The target is a DUF2508 family protein from Bacillaceae.

Target sequence: MLFKRKGYLRKQADQSLLQTLHELKDVWNKQKEIVERSVEPSGAVLAKLKVDEAKYFFLLKEAKRRKIRMG

Starting antibody Fv, with VH and VL each numbered sequentially: VH: EVQLVESGGGLVQPGGSLRLSCAASGFNVKILSMHWVRQAPGKGLEWVASINLQGSSTYYADSVKGRFTISADTSKNTAYLQMNSLRAEDTAVYYCARSFGYTSPNSAFDYWGQGTLVTVSS VL: DIQMTQSPSSLSASVGDRVTITCRASQSIDDDLAWYQQKPGKAPKLLIYSADVLQSGVPSRFSGSRSGTDFTLTISSLQPEDFATYYCQQYDNLPLTFGQGTKVEIK

Co-folded model of the target and the binder:
Amino acid sequence: MLFKRKGYLRKQADQSLLQTLHELKDVWNKQKEIVERSVEPSGAVLAKLKVDEAKYFFLLKEAKRRKIRMG
Amino acid sequence: EVQLVESGGGLVQPGGSLRLSCAASGFNVKILSMHWVRQAPGKGLEWVASINLQGSSTYYADSVKGRFTISADTSKNTAYLQMNSLRAEDTAVYYCARSFGYTSPNSAFDYWGQGTLVTVSS
Amino acid sequence: DIQMTQSPSSLSASVGDRVTITCRASQSIDDDLAWYQQKPGKAPKLLIYSADVLQSGVPSRFSGSRSGTDFTLTISSLQPEDFATYYCQQYDNLPLTFGQGTKVEIK
């Protein structure tokens, strides 16, 4: 018999979300360093930063909406 | 390193004008929002104005609308606050600050200048 | 306009104490809340953004939490350098608004 409890699947999905949040935060911070060190950052570099920032904050708000414990 | 340095404060009579400057280093003012926040002596913080050069937009607190103008000169990496028709209640330390993020003027502020004092007194 | 009400206005505490400061928004601001520390004669310093995310370089004794429109800043073990005034700020909507401040003094 293969069964999975509802709570077990939710906890595994929560851990995946938290790992993705950590990765997105790191990507966002690295892009900020690149842009801030640039004399004239290109439009593509700025667009990537803005996309990375939007992804991070979107997922952060989604995790809080799902009441995932951060920690 | 990121640095913000305000200048241009001083003593001025009611109805007078001042222009504050915020010289930025360690980042380009054109890529995020810049803000002015003031603090009257012994009082709390009050947001005054914001500029987002990416979206060519400016925003003002109601208390200063029509009297103050926020602007920036990207060639000097400097933001400005032109203050006209000054009143006694405008007496405060004026801080410039930058947004922590790059997508919105609705933001927390991760770096602040040291502030410049504006005194409006007869 | 979104009003931010801090409590208490001031408190006295000893080094090592757990300190809790609250801030209430007059309407929903999601998690768009920051906490600042300000020492006399200095500019504010960002401690926390998004209600509970620690700014880089801020000691881990600082933490934030949210319950609805109530936000809390906690200092788990007060240090001598933590005696300052603390402000909350909402950035959900314009005008950007601050709480009136909470002064933390040495007992």

All structures and effects described here come from computation, and none from experiment.

## Mutant 1: VH 30

Is binding to the target worse or better with VH Lys30 to Arg?

Prediction: Neither; it is about the same. Lys30 in CDR-H1 forms a salt bridge with target Glu40, and Arg does likewise, so either positive side chain appears to serve. The starting design remains the template, the best design so far, on which each new mutant is built.

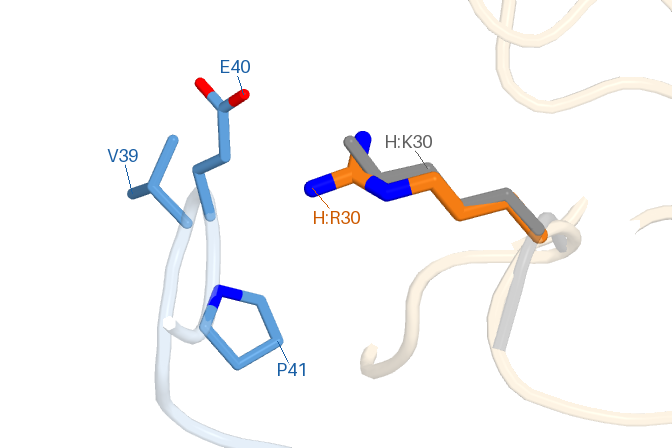
VH Lys30 to Arg beside target Val39, Glu40 and Pro41, with the old side chain gray, the new one orange and target residues blue. Each close-up shows one of several predicted models, with close polar atoms joined by dashes; a bond that most other predictions lack is treated as absent in the text.

## Mutant 2: VL 30 and 31

Would VL Asp30 to Trp together with VL Asp31 to Asn be a step backward for this binder?

Prediction: Yes, binding worsens greatly. Both CDR-L1 aspartates form salt bridges with target Lys61, and Asp31 also pairs with and rests against target Lys64. The mutant cannot be placed reliably on the target. Removing negative charge opposite these lysines is a likely cause, though the bulk of Trp may contribute.

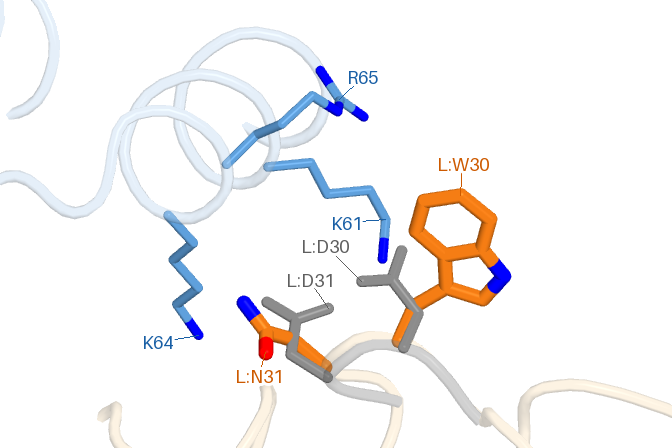
VL Asp30 to Trp and Asp31 to Asn, overlaid on the template's pose near target Lys61, Lys64 and Arg65.

## Mutant 3: VH 103

How does binding shift, if at all, with VH Thr103 to Tyr?

Prediction: It shifts downward. Thr103 in CDR-H3 lies against target Lys50 and Glu53, hydrogen bonding to Glu53 through both backbone and side chain. With Tyr, the binding arrangement is uncertain. A large ring may fit poorly so close to the target helix.

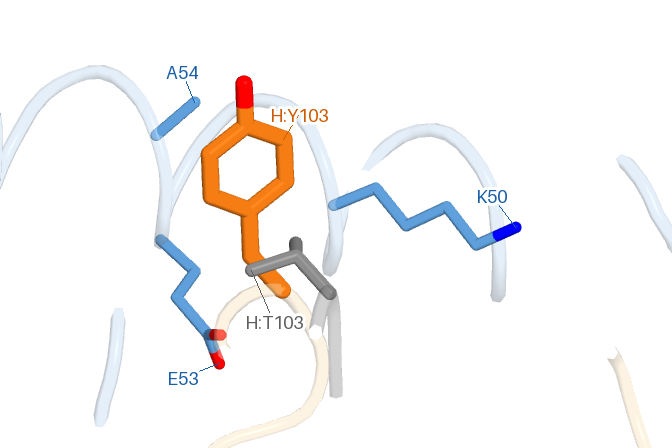
VH Thr103 to Tyr, with target Lys50, Glu53 and Ala54.

## Mutant 4: VH 102

Does VH Tyr102 to Asn reduce the binder's affinity for the target?

Prediction: Yes, it reduces it. Tyr102 in CDR-H3 packs against target Lys32 and Leu49, with hydrogen bonds from its side chain to target Glu36 and from its backbone to target Glu53. No dependable pose emerges with Asn, which is probably too short to fill the ring's space or reach Glu36.

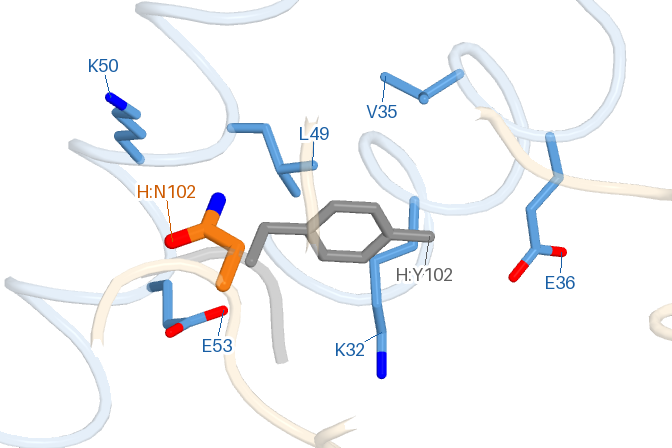
VH Tyr102 to Asn among target Lys32, Glu36, Leu49 and Glu53.

## Mutant 5: VH 27 and 101

Which direction does affinity move with VH Phe27 to Asn and VH Gly101 to Lys?

Prediction: Nowhere; it stays roughly put. In CDR-H1, Phe27 only grazes target Glu36, and Asn grazes Glu36 and Arg37. In CDR-H3, Gly101 hardly meets target Glu53, whereas Lys packs against Glu53 and Phe57.

Elsewhere, VH Leu32 gains packing with target Val35, and the backbones of VH Lys30 and Phe100 gain hydrogen bonds to target Glu36 and Lys32, respectively. However, VH Asn28, Lys30 and Ile31 lose their respective contacts with target Val39, Glu40 and Leu46. Gains and losses seem to cancel, and the template is unchanged.

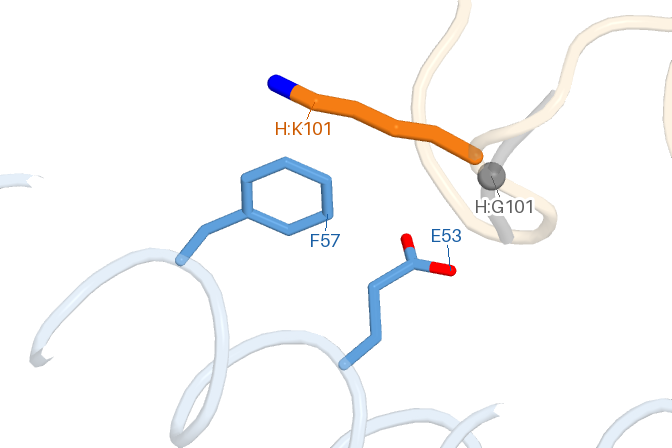
VH Gly101 to Lys, with target Glu53 and Phe57.

## Mutant 6: VH 100

Is binding worse or better with VH Phe100 to Met?

Prediction: Neither; it is essentially unchanged. Phe100 in CDR-H3 sits against target Trp28 and Phe57, while Met keeps only the Phe57 contact. This aromatic patch apparently accepts a hydrophobic partner without a ring. The template keeps Phe.

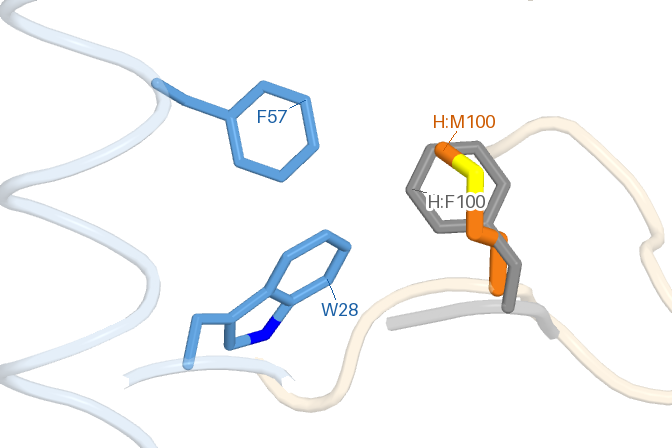
VH Phe100 to Met, with target Trp28 and Phe57.

## Mutant 7: VH 28 and 102

Would VH Asn28 to Gln with VH Tyr102 to Lys be a step backward?

Prediction: Yes, binding worsens sharply. Asn28 in CDR-H1 hydrogen bonds to the backbone of target Val39, and Tyr102 supplies the packing and hydrogen bonds described above. The mutant's contacts cannot be assigned with confidence. Although Lys could in principle pair with target Glu36, it lacks the ring's broad surface. Mutant 4 makes the loss of Tyr a plausible cause, but Gln28 may share responsibility.

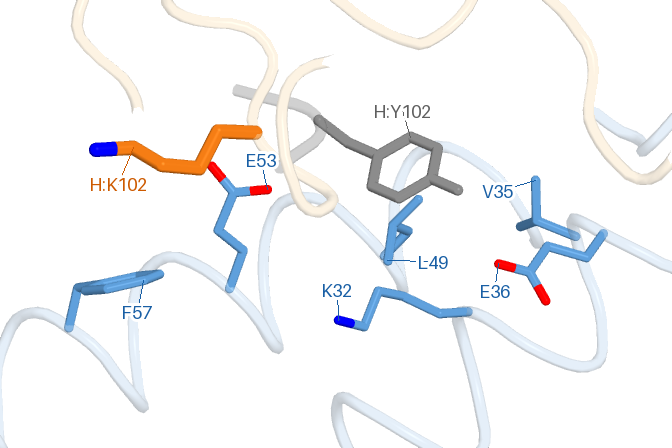
VH Tyr102 to Lys among target Lys32, Glu36, Leu49 and Glu53.

## Mutant 8: VL 30 and 49

How does binding shift, if at all, with VL Asp30 to Glu and VL Tyr49 to Ser?

Prediction: It shifts far downward. Asp30 pairs with target Lys61, and the framework residue Tyr49 lies against target Phe57. The modelled complex becomes unreliable. Glu preserves the charge while Ser removes an aromatic ring, so position 49 is the likelier cause, though this pair cannot establish that.

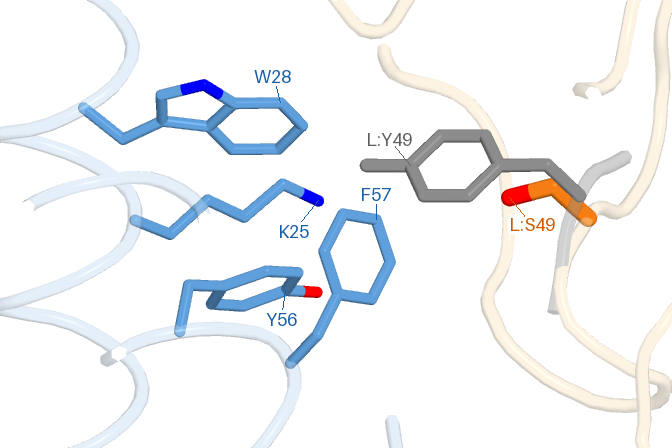
VL Tyr49 to Ser, with target Lys25, Trp28, Tyr56 and Phe57.

## Mutant 9: VH 54 and 103

Do VH Gln54 to Glu and VH Thr103 to Ile reduce affinity?

Prediction: No, they raise it. In CDR-H2, the hydrogen bond from Gln54 to target Lys50 becomes a salt bridge with Glu. Ile103 gives up threonine's side-chain hydrogen bond to target Glu53 but keeps the backbone one, and extends its packing from Lys50 and Glu53 to Ala54.

Ile branches close to the backbone as Thr does, so it may add nonpolar surface without the bulk of Tyr. Either substitution could account for the gain, and both enter the template.

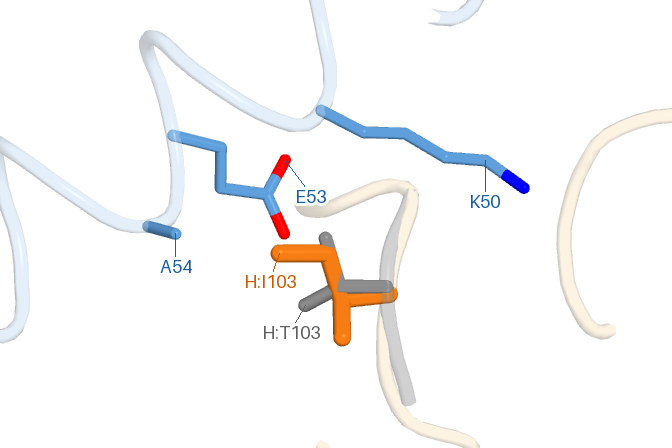
VH Thr103 to Ile, with target Lys50, Glu53 and Ala54.

## Mutant 10: VH 102

Which direction does affinity move with VH Tyr102 to Phe?

Prediction: Downward. Phe retains the packing against target Lys32 and Leu49 and the backbone hydrogen bond to Glu53, but has no hydroxyl to offer target Glu36. Since that hydroxyl is the only chemical difference, its hydrogen bond very likely matters. The template keeps Tyr.

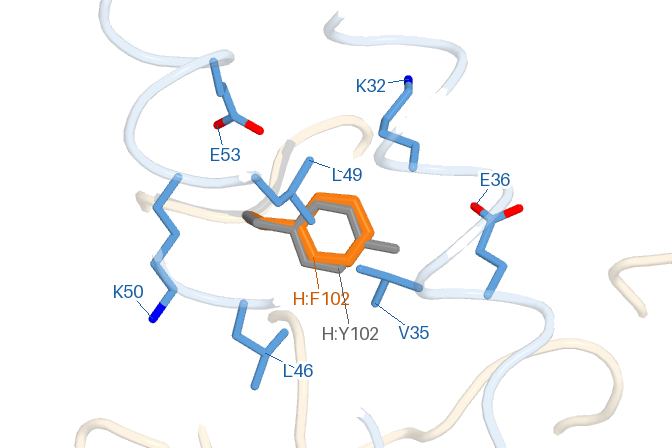
VH Tyr102 to Phe among target Lys32, Glu36, Leu49 and Glu53.

## Mutant 11: VH 103 and VL 30

Is binding worse or better with VH Ile103 to Arg and VL Asp30 to Glu?

Prediction: Worse. Arg103 makes the same contacts as Ile with target Lys50, Glu53 and Ala54, and VL Glu30 keeps the salt bridge to target Lys61. Elsewhere, VL Tyr49 loses a hydrogen bond that it makes to target Tyr56 in the current template. A positive charge beside Lys50 may be unfavorable, but the contacts do not clearly explain the decline.

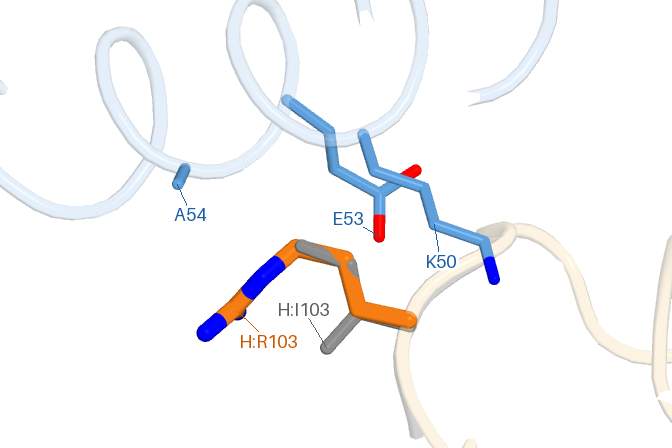
VH Ile103 to Arg, with target Lys50, Glu53 and Ala54.

## Mutant 12: VH 98 and VL 50

Would VH Arg98 to His with VL Ser50 to Asp be a step backward?

Prediction: Yes, a large one. Arg98 in CDR-H3 forms a salt bridge with target Glu36, and the backbone of Ser50 in CDR-L2 hydrogen bonds to target Lys64. The mutant has no trustworthy pose. His is shorter than Arg and mostly uncharged, so it probably cannot maintain the bridge. Asp might also crowd an already acidic part of VL; the effects cannot be separated.

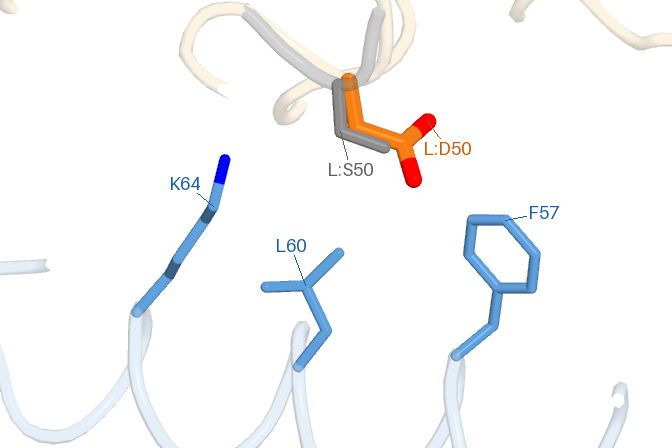
VL Ser50 to Asp, overlaid on the template's pose near target Phe57, Leu60 and Lys64.

## Mutant 13: VH 31

How does binding shift, if at all, with VH Ile31 to Leu?

Prediction: It shifts upward. Ile31 in CDR-H1 packs against target Leu46, whereas Leu meets target Pro41, and VH Phe27 now settles against target Glu36. The side chains are equal in size and both nonpolar, so the different branching probably seats the loop better. Leu31 joins the template.

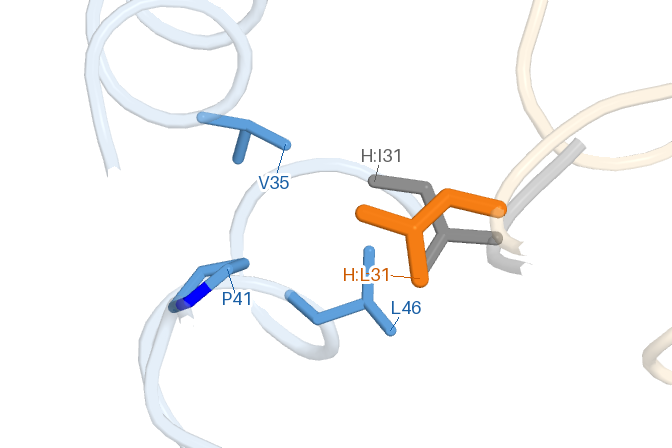
VH Ile31 to Leu, with target Val35, Pro41 and Leu46.

## Mutant 14: VL 49

Does VL Tyr49 to Asn reduce affinity?

Prediction: Yes, it reduces it greatly. Tyr49 hydrogen bonds to target Tyr56 and packs against Phe57, while the Asn mutant cannot be positioned with confidence. A small polar side chain presumably leaves this aromatic surface uncovered. The result also supports the suspicion about Ser49 in mutant 8.

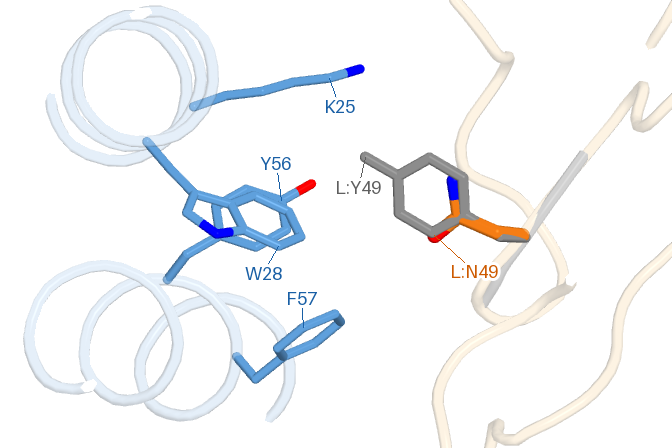
VL Tyr49 to Asn, with target Lys25, Trp28, Tyr56 and Phe57.

## Mutant 15: VL 52

Which direction does affinity move with VL Asp52 to Lys?

Prediction: Steeply downward. Asp52 in CDR-L2 forms a salt bridge with target Lys64. Reversing the charge leaves no reliable pose, most likely because attraction turns into repulsion.

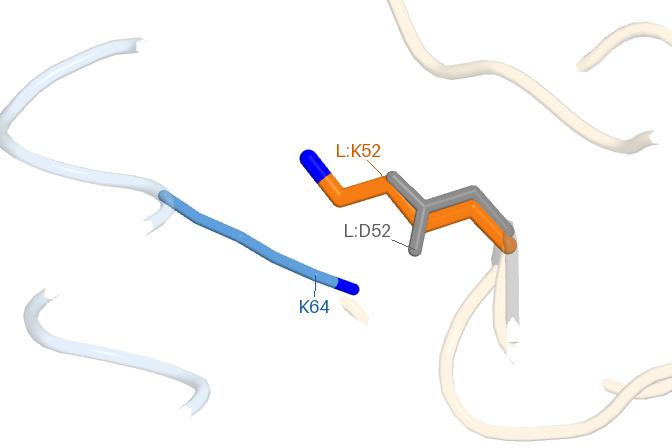
VL Asp52 to Lys, overlaid on the template's pose near target Lys64.

## Mutant 16: VH 32 and 99

Is binding worse or better with VH Leu32 to Arg and VH Ser99 to Asn?

Prediction: Worse. Neither Leu32 in CDR-H1 nor Ser99 in CDR-H3 touches the target consistently, and nor does Asn99. Arg32 adds a salt bridge to target Glu36, and VH Leu31 gains packing against target Leu46. These added contacts do not explain the decline. One possibility is that Arg competes for Glu36, which VH Arg98 and Tyr102 already engage.

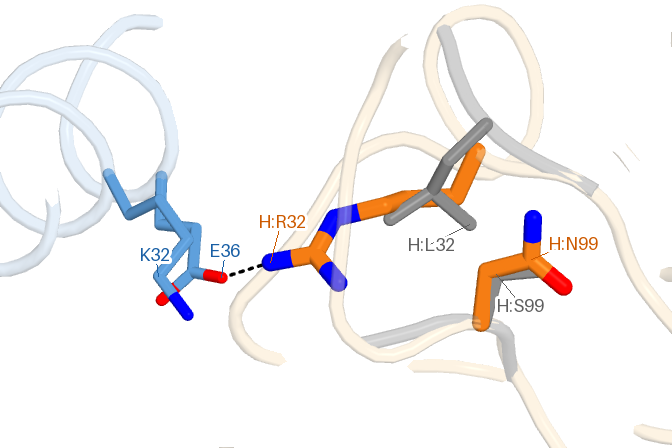
VH Leu32 to Arg and Ser99 to Asn, with target Lys32 and Glu36.

## Mutant 17: VH 32 and 101

Would VH Leu32 to Arg with VH Gly101 to Ser be a step backward?

Prediction: Yes, binding worsens. Arg32 again pairs with target Glu36, and VH Leu31 again reaches target Leu46. Where Gly101 only brushes target Trp28 and Glu53, Ser hydrogen bonds to Glu53.

However, VH Phe27 loses its packing against Glu36, and the backbones of VH Phe100 and Ile103 lose their hydrogen bonds to target Lys32 and Glu53, respectively. The new bonds may come at the expense of loop fit. Arg32 is common to this mutant and the previous one, which makes it suspect, but it is not tested alone.

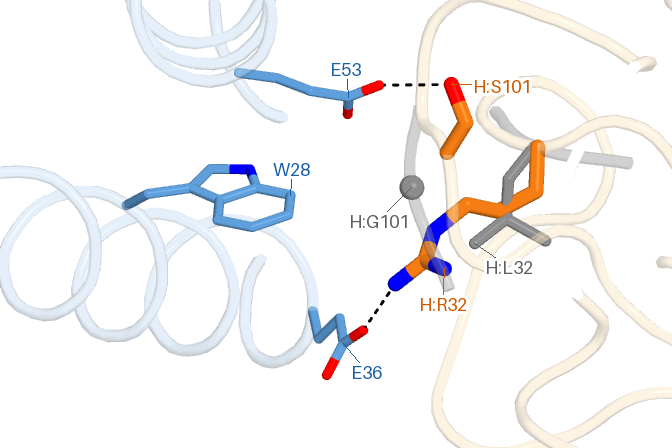
VH Gly101 to Ser and Leu32 to Arg, with target Trp28, Glu36 and Glu53.

## Mutant 18: VH 28 and 100

How does binding shift, if at all, with VH Asn28 to Leu and VH Phe100 to Leu?

Prediction: It shifts upward. Leu28 exchanges the hydrogen bond to the backbone of target Val39 for packing against target Pro41. Leu100 lies against target Trp28 in place of Phe57 and keeps the backbone hydrogen bond to target Lys32. VH Leu31 picks up target Leu46, while VH Tyr102 loses a contact with target Val35.

Leu28 and Leu31 now cover neighboring nonpolar residues, a plausible benefit, and Leu100 agrees with mutant 6 that no ring is needed there. Neither substitution can be credited alone, and both are kept.

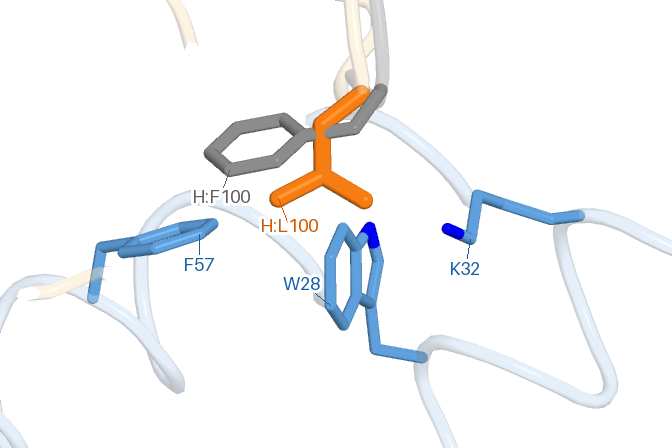
VH Phe100 to Leu, with target Trp28, Lys32 and Phe57.

## What the predictions favor

Mutant 18 is the best design overall, with a confidently modelled interface and much better predicted binding than the starting design. It carries VH Asn28 to Leu, Ile31 to Leu, Gln54 to Glu, Phe100 to Leu and Thr103 to Ile, with VL unchanged.

Final sequences: VH: EVQLVESGGGLVQPGGSLRLSCAASGFLVKLLSMHWVRQAPGKGLEWVASINLEGSSTYYADSVKGRFTISADTSKNTAYLQMNSLRAEDTAVYYCARSLGYISPNSAFDYWGQGTLVTVSS VL: DIQMTQSPSSLSASVGDRVTITCRASQSIDDDLAWYQQKPGKAPKLLIYSADVLQSGVPSRFSGSRSGTDFTLTISSLQPEDFATYYCQQYDNLPLTFGQGTKVEIK

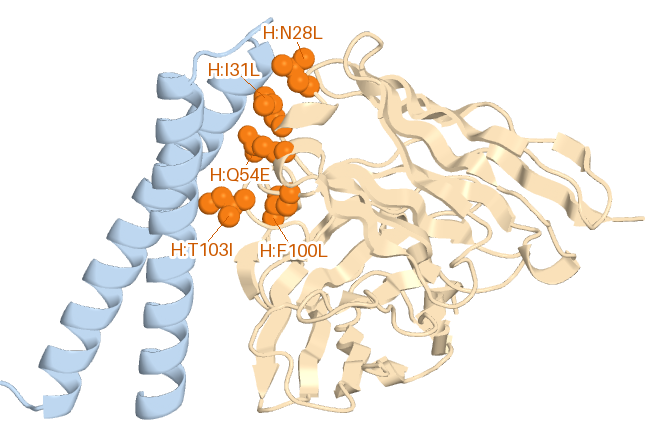
The final complex, with the target pale blue, the binder pale orange and side chains that differ from the start shown as orange spheres.

The predictions favor two tyrosines as anchors. VH 102 needs both its ring, against target Lys32 and Leu49, and its hydroxyl, toward Glu36. VL 49 does best with Tyr against target Tyr56 and Phe57, even though it lies in the framework.

Around these, the favored charges complement the target's: acidic residues at VL 30, 31, 32 and 52 near Lys61 and Lys64, Glu at VH 54 for Lys50, Arg at VH 98 for Glu36, and Lys or Arg at VH 30 for Glu40. Medium-sized nonpolar side chains suit the packing sites, with Leu at VH 28 and 31 over target Pro41 and Leu46, Leu at VH 100 against Trp28, and Ile at VH 103 beside Ala54.

The predictions argue against replacing either tyrosine with a small polar residue, removing or reversing the negative charge on VL, and placing a large side chain at VH 103. More tentatively, they disfavor Arg at VH 32, where an extra salt bridge to an already engaged Glu36 comes with weaker predicted binding.